The target is a bacterial YdeI/OmpD-associated family protein.

Target sequence: MASTNRRDKNGRLKRKPVEMTPDIKQALESAGLRADFDHRPPHQRNEYVAWVTRADHPDIRAKRLNQMLDELGKGGLYMRADDPASRK

Starting antibody Fv, numbered sequentially along each chain: VH: EVQLVQSGAEVKKPGESLKISCKGSGYKFVAYFIGWVRQMPGKGLEWMGIIDVVLSSTRYSPSFQGQVTISADKSITTAYLQWSSLKASDTAMYYCARYSGNNKGGYWGQGTLVTVSS VL: DIVMTQTPLSSPVTLGQPASISCRSSQSLLDSDGDTLLSWLQQRPGQPPRLLIYDASKRASGVPDRFSGSGAGTDFTLKISRVEAEDVGVYYCMQLYKTPYTFGGGTKVEIK

This is the structural model for those sequences.
Amino acid sequence: MASTNRRDKNGRLKRKPVEMTPDIKQALESAGLRADFDHRPPHQRNEYVAWVTRADHPDIRAKRLNQMLDELGKGGLYMRADDPASRK
Amino acid sequence: EVQLVQSGAEVKKPGESLKISCKGSGYKFVAYFIGWVRQMPGKGLEWMGIIDVVLSSTRYSPSFQGQVTISADKSITTAYLQWSSLKASDTAMYYCARYSGNNKGGYWGQGTLVTVSS
Amino acid sequence: DIVMTQTPLSSPVTLGQPASISCRSSQSLLDSDGDTLLSWLQQRPGQPPRLLIYDASKRASGVPDRFSGSGAGTDFTLKISRVEAEDVGVYYCMQLYKTPYTFGGGTKVEIK
Repeated sequence: MASTNRRDKNGRLKRKPVEMTPDIKQALESAGLRADFDHRPPHQRNEYVAWVTRADHPDIRAKRLNQMLDELGKGGLYMRADDPASRK
Repeated sequence: EVQLVQSGAEVKKPGESLKISCKGSGYKFVAYFIGWVRQMPGKGLEWMGIIDVVLSSTRYSPSFQGQVTISADKSITTAYLQWSSLKASDTAMYYCARYSGNNKGGYWGQGTLVTVSS
Repeated sequence: DIVMTQTPLSSPVTLGQPASISCRSSQSLLDSDGDTLLSWLQQRPGQPPRLLIYDASKRASGVPDRFSGSGAGTDFTLKISRVEAEDVGVYYCMQLYKTPYTFGGGTKVEIK
């Protein structure tokens, strides 16, 4: 049944989930933000992981990871935009 | 409030080992990088290296690679800078700083003066 | 390594007059997320460095509005609109785009 949900309400293919890397998992758990991440919608979780992992060098990867942790910690933000559903 | 508190001044002889500390408080220590900066007497600032505390990974300036070791202890929210064998040319002020987060590079320790003389 | 070139070396200024400090990087500090990873630091005599400006133009908390940063790409400027006695010290630019992070050589601001 999960694969039958590969299309959105308009019939377009959804992007495949990106697998969480060990560094992202360790960061979320060490910061105590794993639950905050898990409560985000699937598209946000997938985009956060994809965005961090596609960074073109380690300093940009670290910057992106820190931004994700900051937004999860504050709530109400997603990729610098307002996200009312995650407001704390 | 965010604070970085460094260990006190050191007077050492050449060839001795030394480990100085930088204790962070007022923030989630593991979520940020700690870097070390040298300032030789009367000179400018020199970046020595940085530790990504969440991954326990370090990067060094080429000038300091193999000369010092940067580490952290998450359980006491403390970063370290250490030498296995000090030289007189290591006489300087050493600062720690937090380089990531909302106020990028916005928090600095008070400095640790290290004096190495025979 | 990204080389940061800072001018002037010394900026003697009459109290209440403006000061302007230039910093040039050997490559662009604009990242793929649209941030310009350039900071300005102040070091008063006998004190640790203090962040004034981050992301080229954003004032850090508690920094007076007489301090402003501008520039993009490789050319950056720190301005002090009216120099006060407490502004005496050495000012550094620093890039945080990629390791090794690097500083400019410093600009000493002093009252003449």

All structures and binding outcomes here are computed, not measured.

## Step 1: Light-chain Asp33Trp

Does light-chain Asp33Trp hurt binding?

Result: Yes, predicted binding falls far below the starting design's. In CDR-L1, Asp33 forms salt bridges with target Lys63 and Arg64, and both touches and hydrogen-bonds to target Trp51. The variant cannot be placed reliably, perhaps because a bulky, neutral ring cannot replace those charge pairs.

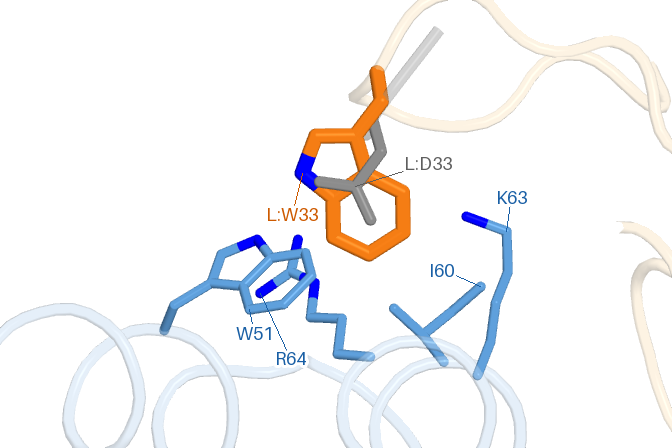
Light-chain Asp33Trp on the earlier pose, with the old side chain gray, the new one orange, and target Trp51, Ile60, Lys63 and Arg64 blue. These views use one predicted model apiece and draw its polar contacts as dashes; some don't hold up in repeat predictions, and the text doesn't count them.

## Step 2: Light-chain Asp31Phe

Does light-chain Asp31Phe strengthen binding?

Result: It doesn't; predicted binding drops sharply. Asp31, also in CDR-L1, rests against target Ile60 and pairs with target Lys63. Phenylalanine removes the negative charge, and no dependable binding pose emerges.

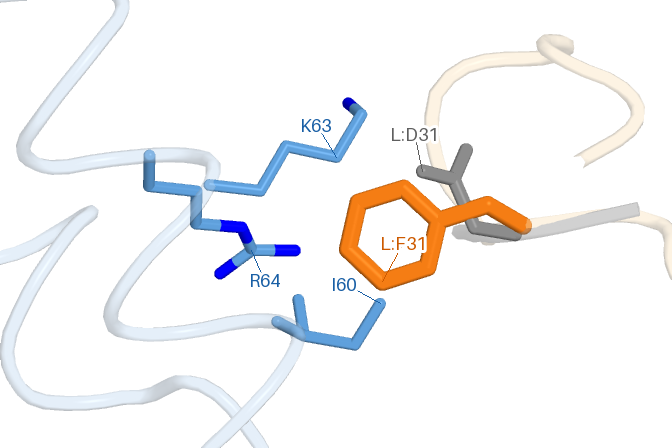
Light-chain Asp31Phe on the earlier pose, with target Ile60, Lys63 and Arg64.

## Step 3: Light-chain Asp31Val

Does light-chain Asp31Val compromise recognition of the target?

Result: Yes, predicted recognition suffers badly. The pose is again uncertain. Valine is much smaller than phenylalanine, so bulk alone is an unlikely explanation.

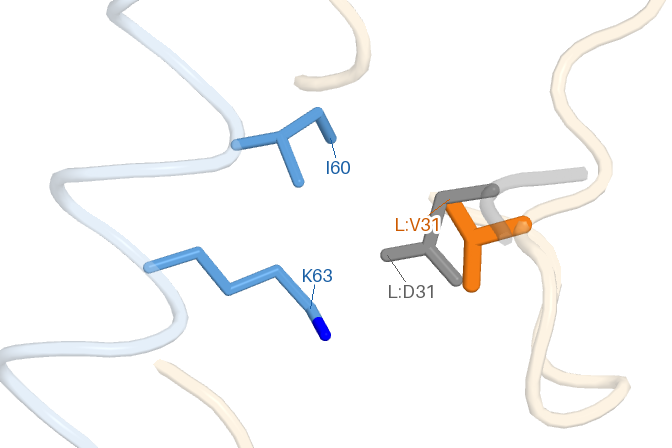
Light-chain Asp31Val on the earlier pose, with target Ile60 and Lys63.

## Step 4: Light-chain Asp31Tyr

Is light-chain Asp31Tyr worth pursuing?

Result: No, it is predicted to bind far worse. Even with a hydroxyl on the ring, no convincing complex forms. All three replacements lack the charge that pairs with target Lys63, which is probably their shared problem.

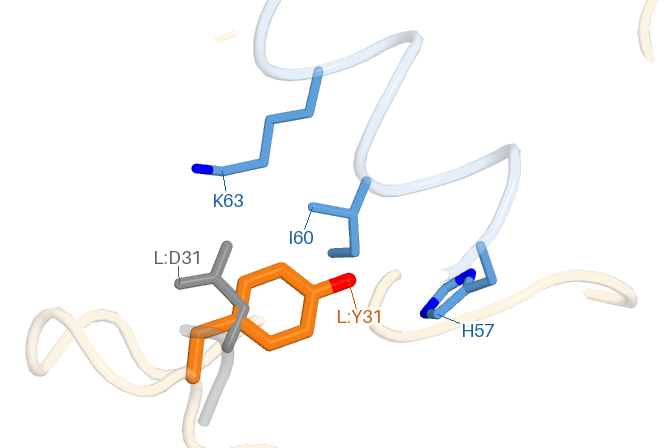
Light-chain Asp31Tyr on the earlier pose, with target His57, Ile60 and Lys63.

## Step 5: Light-chain Tyr101Asn

Is light-chain Tyr101Asn likely to harm binding?

Result: Yes, a large loss is predicted. This CDR-L3 tyrosine only grazes target Asp59, yet the variant has no reliable pose. The contacts don't explain this; the ring may support the antibody's own loops.

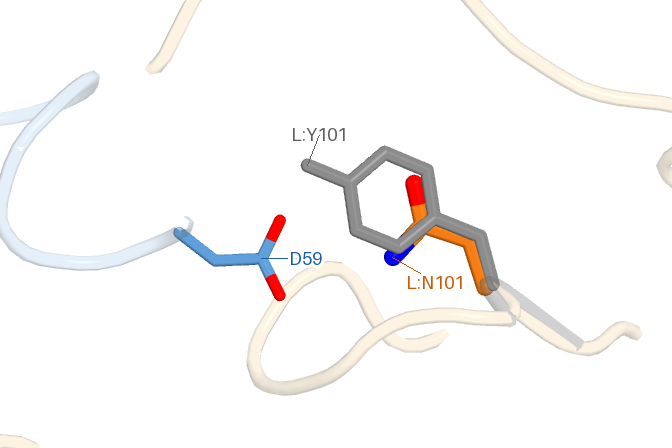
Light-chain Tyr101Asn on the earlier pose, with target Asp59.

## Step 6: Heavy-chain Tyr99Leu

Is heavy-chain Tyr99Leu expected to increase affinity?

Result: Yes, an increase is expected, and this variant replaces the start as the running best. Neither residue at this CDR-H3 position keeps contact with the target, so the effect seems indirect. Heavy-chain Val54 now meets target Leu69, and heavy-chain Ser100 hydrogen-bonds to target Asn66. Heavy-chain Asn102 loses its hydrogen bond to target Asp70, but heavy-chain Lys104 no longer sits near target Lys63, possibly easing repulsion.

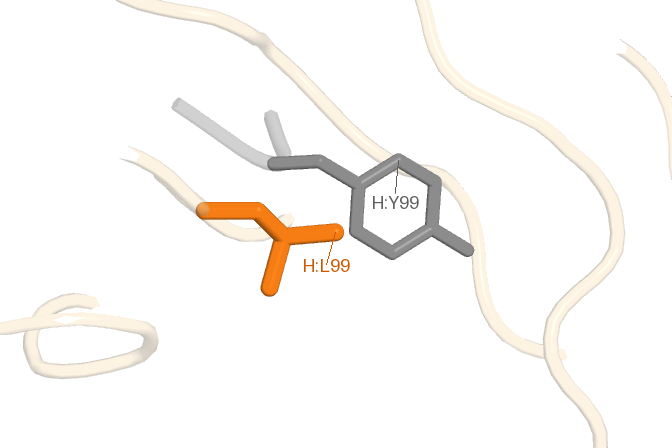
Heavy-chain Tyr99Leu, with no target residue close enough to draw.

## Step 7: Heavy-chain Val30Asn

Does heavy-chain Val30Asn hurt binding?

Result: Yes, predicted binding weakens. Val30 in CDR-H1 lies against target Ala31, whereas asparagine makes no lasting contact and the antibody adopts a different pose. Alanine's methyl group probably prefers a nonpolar partner.

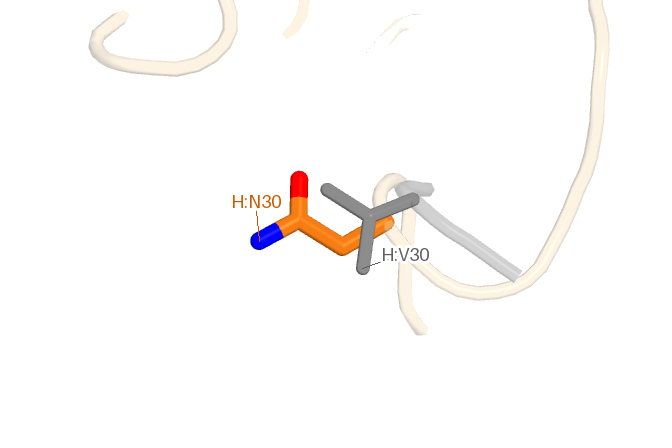
Heavy-chain Val30Asn, with the old binder overlaid on the new pose and no target residue near enough to show.

## Step 8: Light-chain Ser32Arg

Does light-chain Ser32Arg improve binding?

Result: It doesn't; modelled binding is far poorer. Ser32 in CDR-L1 hydrogen-bonds to target Arg64, and the variant yields no trustworthy pose. A long, positive side chain may be hard to accommodate there in this particular design.

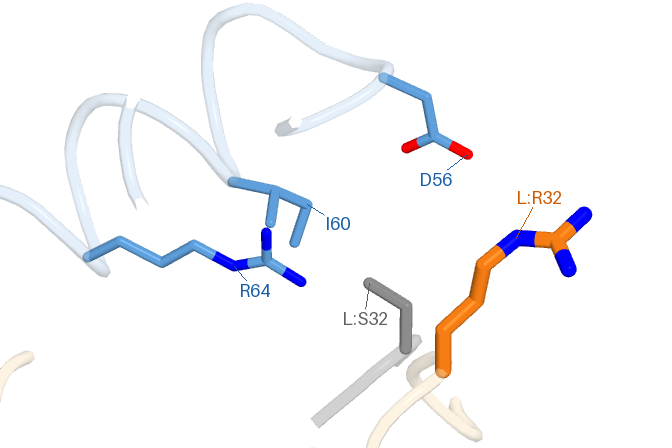
Light-chain Ser32Arg on the earlier pose, with target Asp56, Ile60 and Arg64.

## Step 9: Heavy-chain Ala31Ile

Does heavy-chain Ala31Ile compromise recognition?

Result: No, predicted recognition improves, and the change joins the running best. The CDR-H1 alanine only brushes target Asn66 and Leu69. Isoleucine presses against target Leu69 and Asp70 and makes a backbone hydrogen bond to Asn66, while heavy-chain Val54 gains contact with target Ser30. The larger hydrophobic side chain appears to fill space that alanine leaves open.

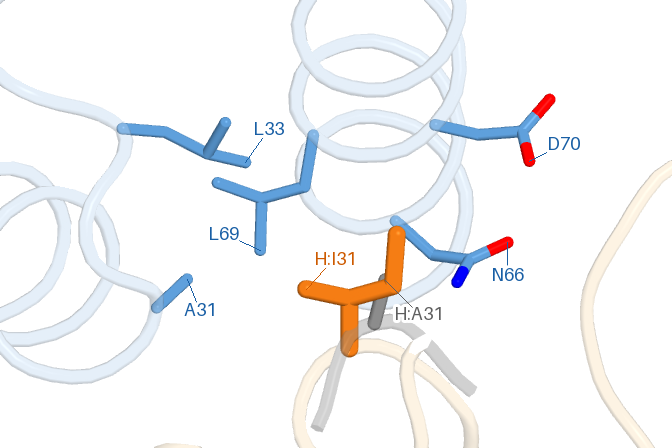
Heavy-chain Ala31Ile with target Ala31, Leu33, Asn66, Leu69 and Asp70.

## Step 10: Heavy-chain Ile31Gln

Is heavy-chain Ile31Gln worth pursuing?

Result: No, computed binding is much worse, so isoleucine stays. Glutamine gives up isoleucine's contacts and merely skims target Gln26 as the pose shifts. Heavy-chain Val30 and Val54 leave target Ala31 and Ala27, and heavy-chain Tyr32 loses a hydrogen bond to target Asp70. A polar amide probably suits the surface around target Leu69 poorly.

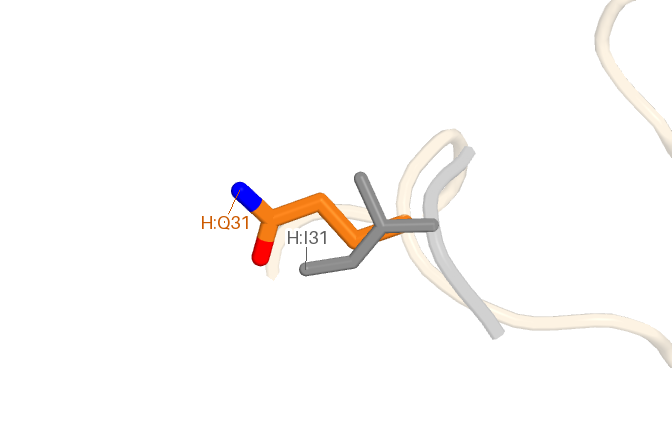
Heavy-chain Ile31Gln, with the old binder overlaid on the new pose and no target residue within drawing range.

## Step 11: Heavy-chain Asp52Gln

Is heavy-chain Asp52Gln likely to be harmful?

Result: No, a large benefit is predicted, making this the running best. The CDR-H2 aspartate has no consistent target contact. Glutamine touches target Ala62 and hydrogen-bonds to its backbone and to target Asn66, probably because it is longer and, unlike aspartate, can donate hydrogen bonds.

Heavy-chain Phe33 also gains packing against target Lys63 and Asn66, and heavy-chain Leu55 against target Leu65. In exchange, heavy-chain Tyr32, Val54 and Gly101 lose their respective interactions with target Asp70, Ser30 and Asn66.

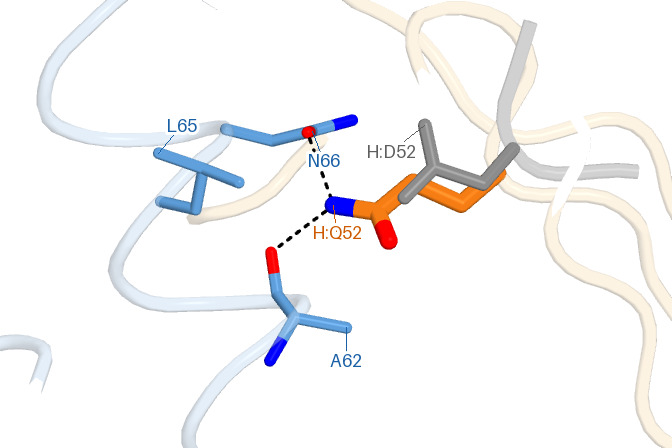
Heavy-chain Asp52Gln with target Ala62, Leu65 and Asn66.

## Step 12: Heavy-chain Phe33Lys

Is heavy-chain Phe33Lys expected to increase affinity?

Result: No; a decrease is expected. The CDR-H1 ring lies across target Ala62, Lys63 and Asn66, whereas lysine scarcely reaches Ala62, and heavy-chain Gln52 loses its hydrogen bonds. Contacts regained by heavy-chain Tyr32 and light-chain Asp31 and Asp33 don't compensate. The ring may both cover the helix and steady Gln52.

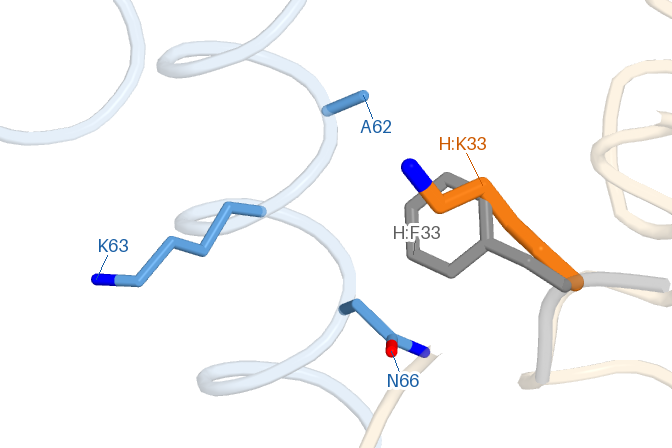
Heavy-chain Phe33Lys with target Ala62, Lys63 and Asn66.

## Step 13: Light-chain Ser32Arg again

Does light-chain Ser32Arg hurt binding in the current running best?

Result: No, predicted binding is essentially unchanged, and serine stays. Arginine trades the hydrogen bond to target Arg64 for packing and a salt bridge with target Asp56. The heavy-chain changes adopted since step 8 may anchor the antibody well enough to permit this swap.

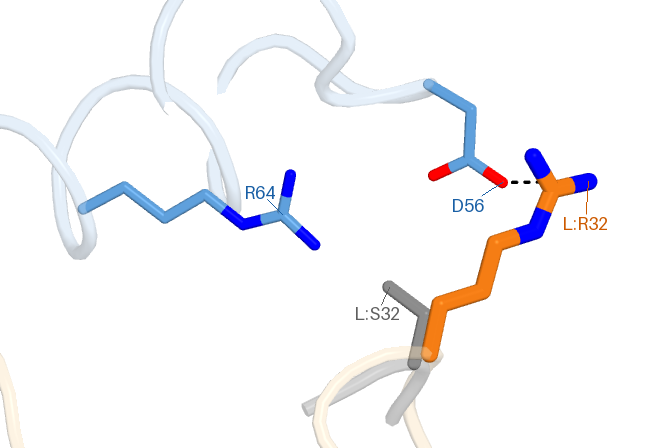
Light-chain Ser32Arg with target Asp56 and Arg64.

## Step 14: Heavy-chain Gly101Tyr

Does heavy-chain Gly101Tyr strengthen binding?

Result: It doesn't; predicted binding is flat, so glycine remains. This CDR-H3 glycine lightly touches target Lys63, Asn66 and Gln67. Tyrosine settles against all of them plus Asp70, and the contacts don't reveal why that brings no gain.

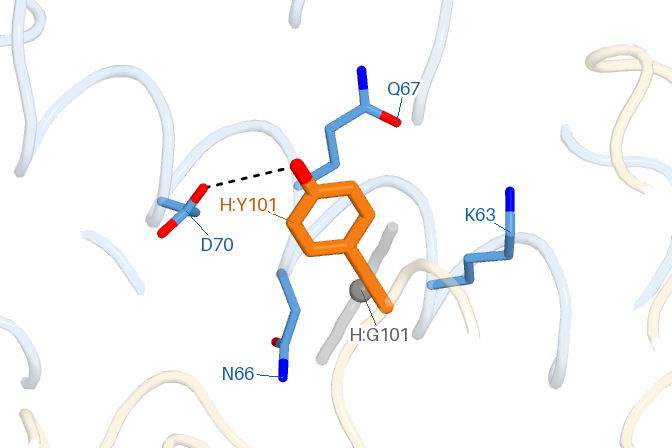
Heavy-chain Gly101Tyr with target Lys63, Asn66, Gln67 and Asp70.

## Step 15: Light-chain Lys98His

Does light-chain Lys98His compromise recognition?

Result: No, modelled recognition is about the same, and the change is not kept. Either CDR-L3 side chain leans on target His57, suggesting that lysine's charge matters little here.

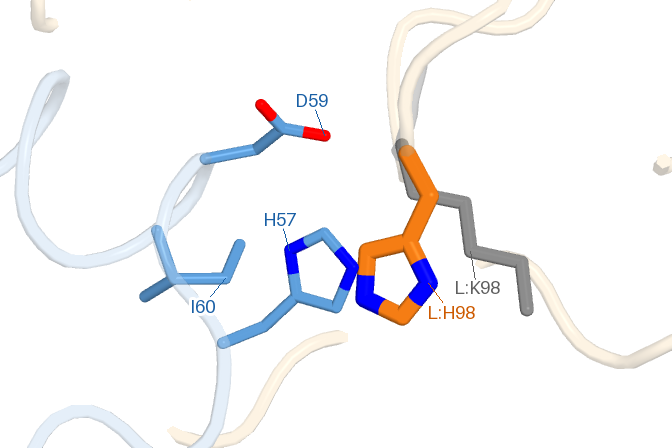
Light-chain Lys98His with target His57, Asp59 and Ile60.

## The overall best

The best design carries heavy-chain Tyr99Leu, Ala31Ile and Asp52Gln. It has a confidently modelled interface and is predicted to bind far better than the start.

Final sequence: VH: EVQLVQSGAEVKKPGESLKISCKGSGYKFVIYFIGWVRQMPGKGLEWMGIIQVVLSSTRYSPSFQGQVTISADKSITTAYLQWSSLKASDTAMYYCARLSGNNKGGYWGQGTLVTVSS VL: DIVMTQTPLSSPVTLGQPASISCRSSQSLLDSDGDTLLSWLQQRPGQPPRLLIYDASKRASGVPDRFSGSGAGTDFTLKISRVEAEDVGVYYCMQLYKTPYTFGGGTKVEIK

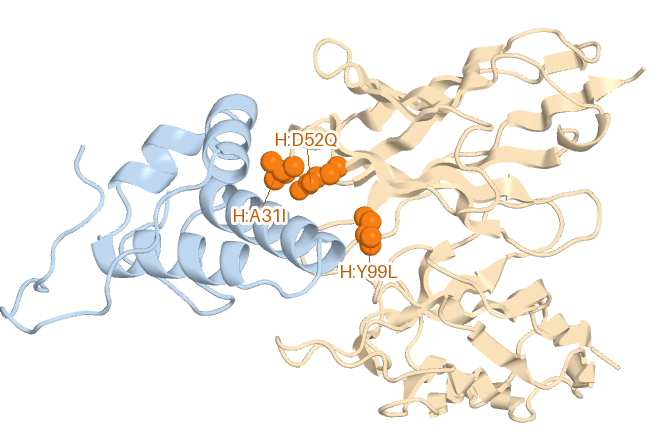
The final complex, with the target pale blue, the binder pale orange and the changed side chains as orange spheres.

## What this target wants

Along the target helix bearing Ala62, Asn66 and Leu69, the predictions favor nonpolar packing around well-placed hydrogen bonds. On the heavy chain, that means isoleucine at 31, an aromatic ring at 33 and glutamine's amide at 52, with leucine at 99 apparently helping indirectly. Hydrophobic heavy-chain Val30, Val54 and Leu55 cover the neighboring target helix around Ala27 and Ala31.

For the target's basic patch, they favor an acidic CDR-L1. Light-chain Asp33 and Asp35 pair with target Arg64 and Arg80, and light-chain Asp31 matters in the starting design, although its salt bridge is absent from the final one. Target Asp59 is met by positive heavy-chain Arg59 and polar light-chain Thr99.

The predictions argue against hydrophobic or aromatic replacements at light-chain 31 and 33, polar amides at heavy-chain 30 and 31, lysine at heavy-chain 33 and asparagine at light-chain 101. Serine is the safer choice at light-chain 32, where tolerance for arginine depends on the rest of the antibody.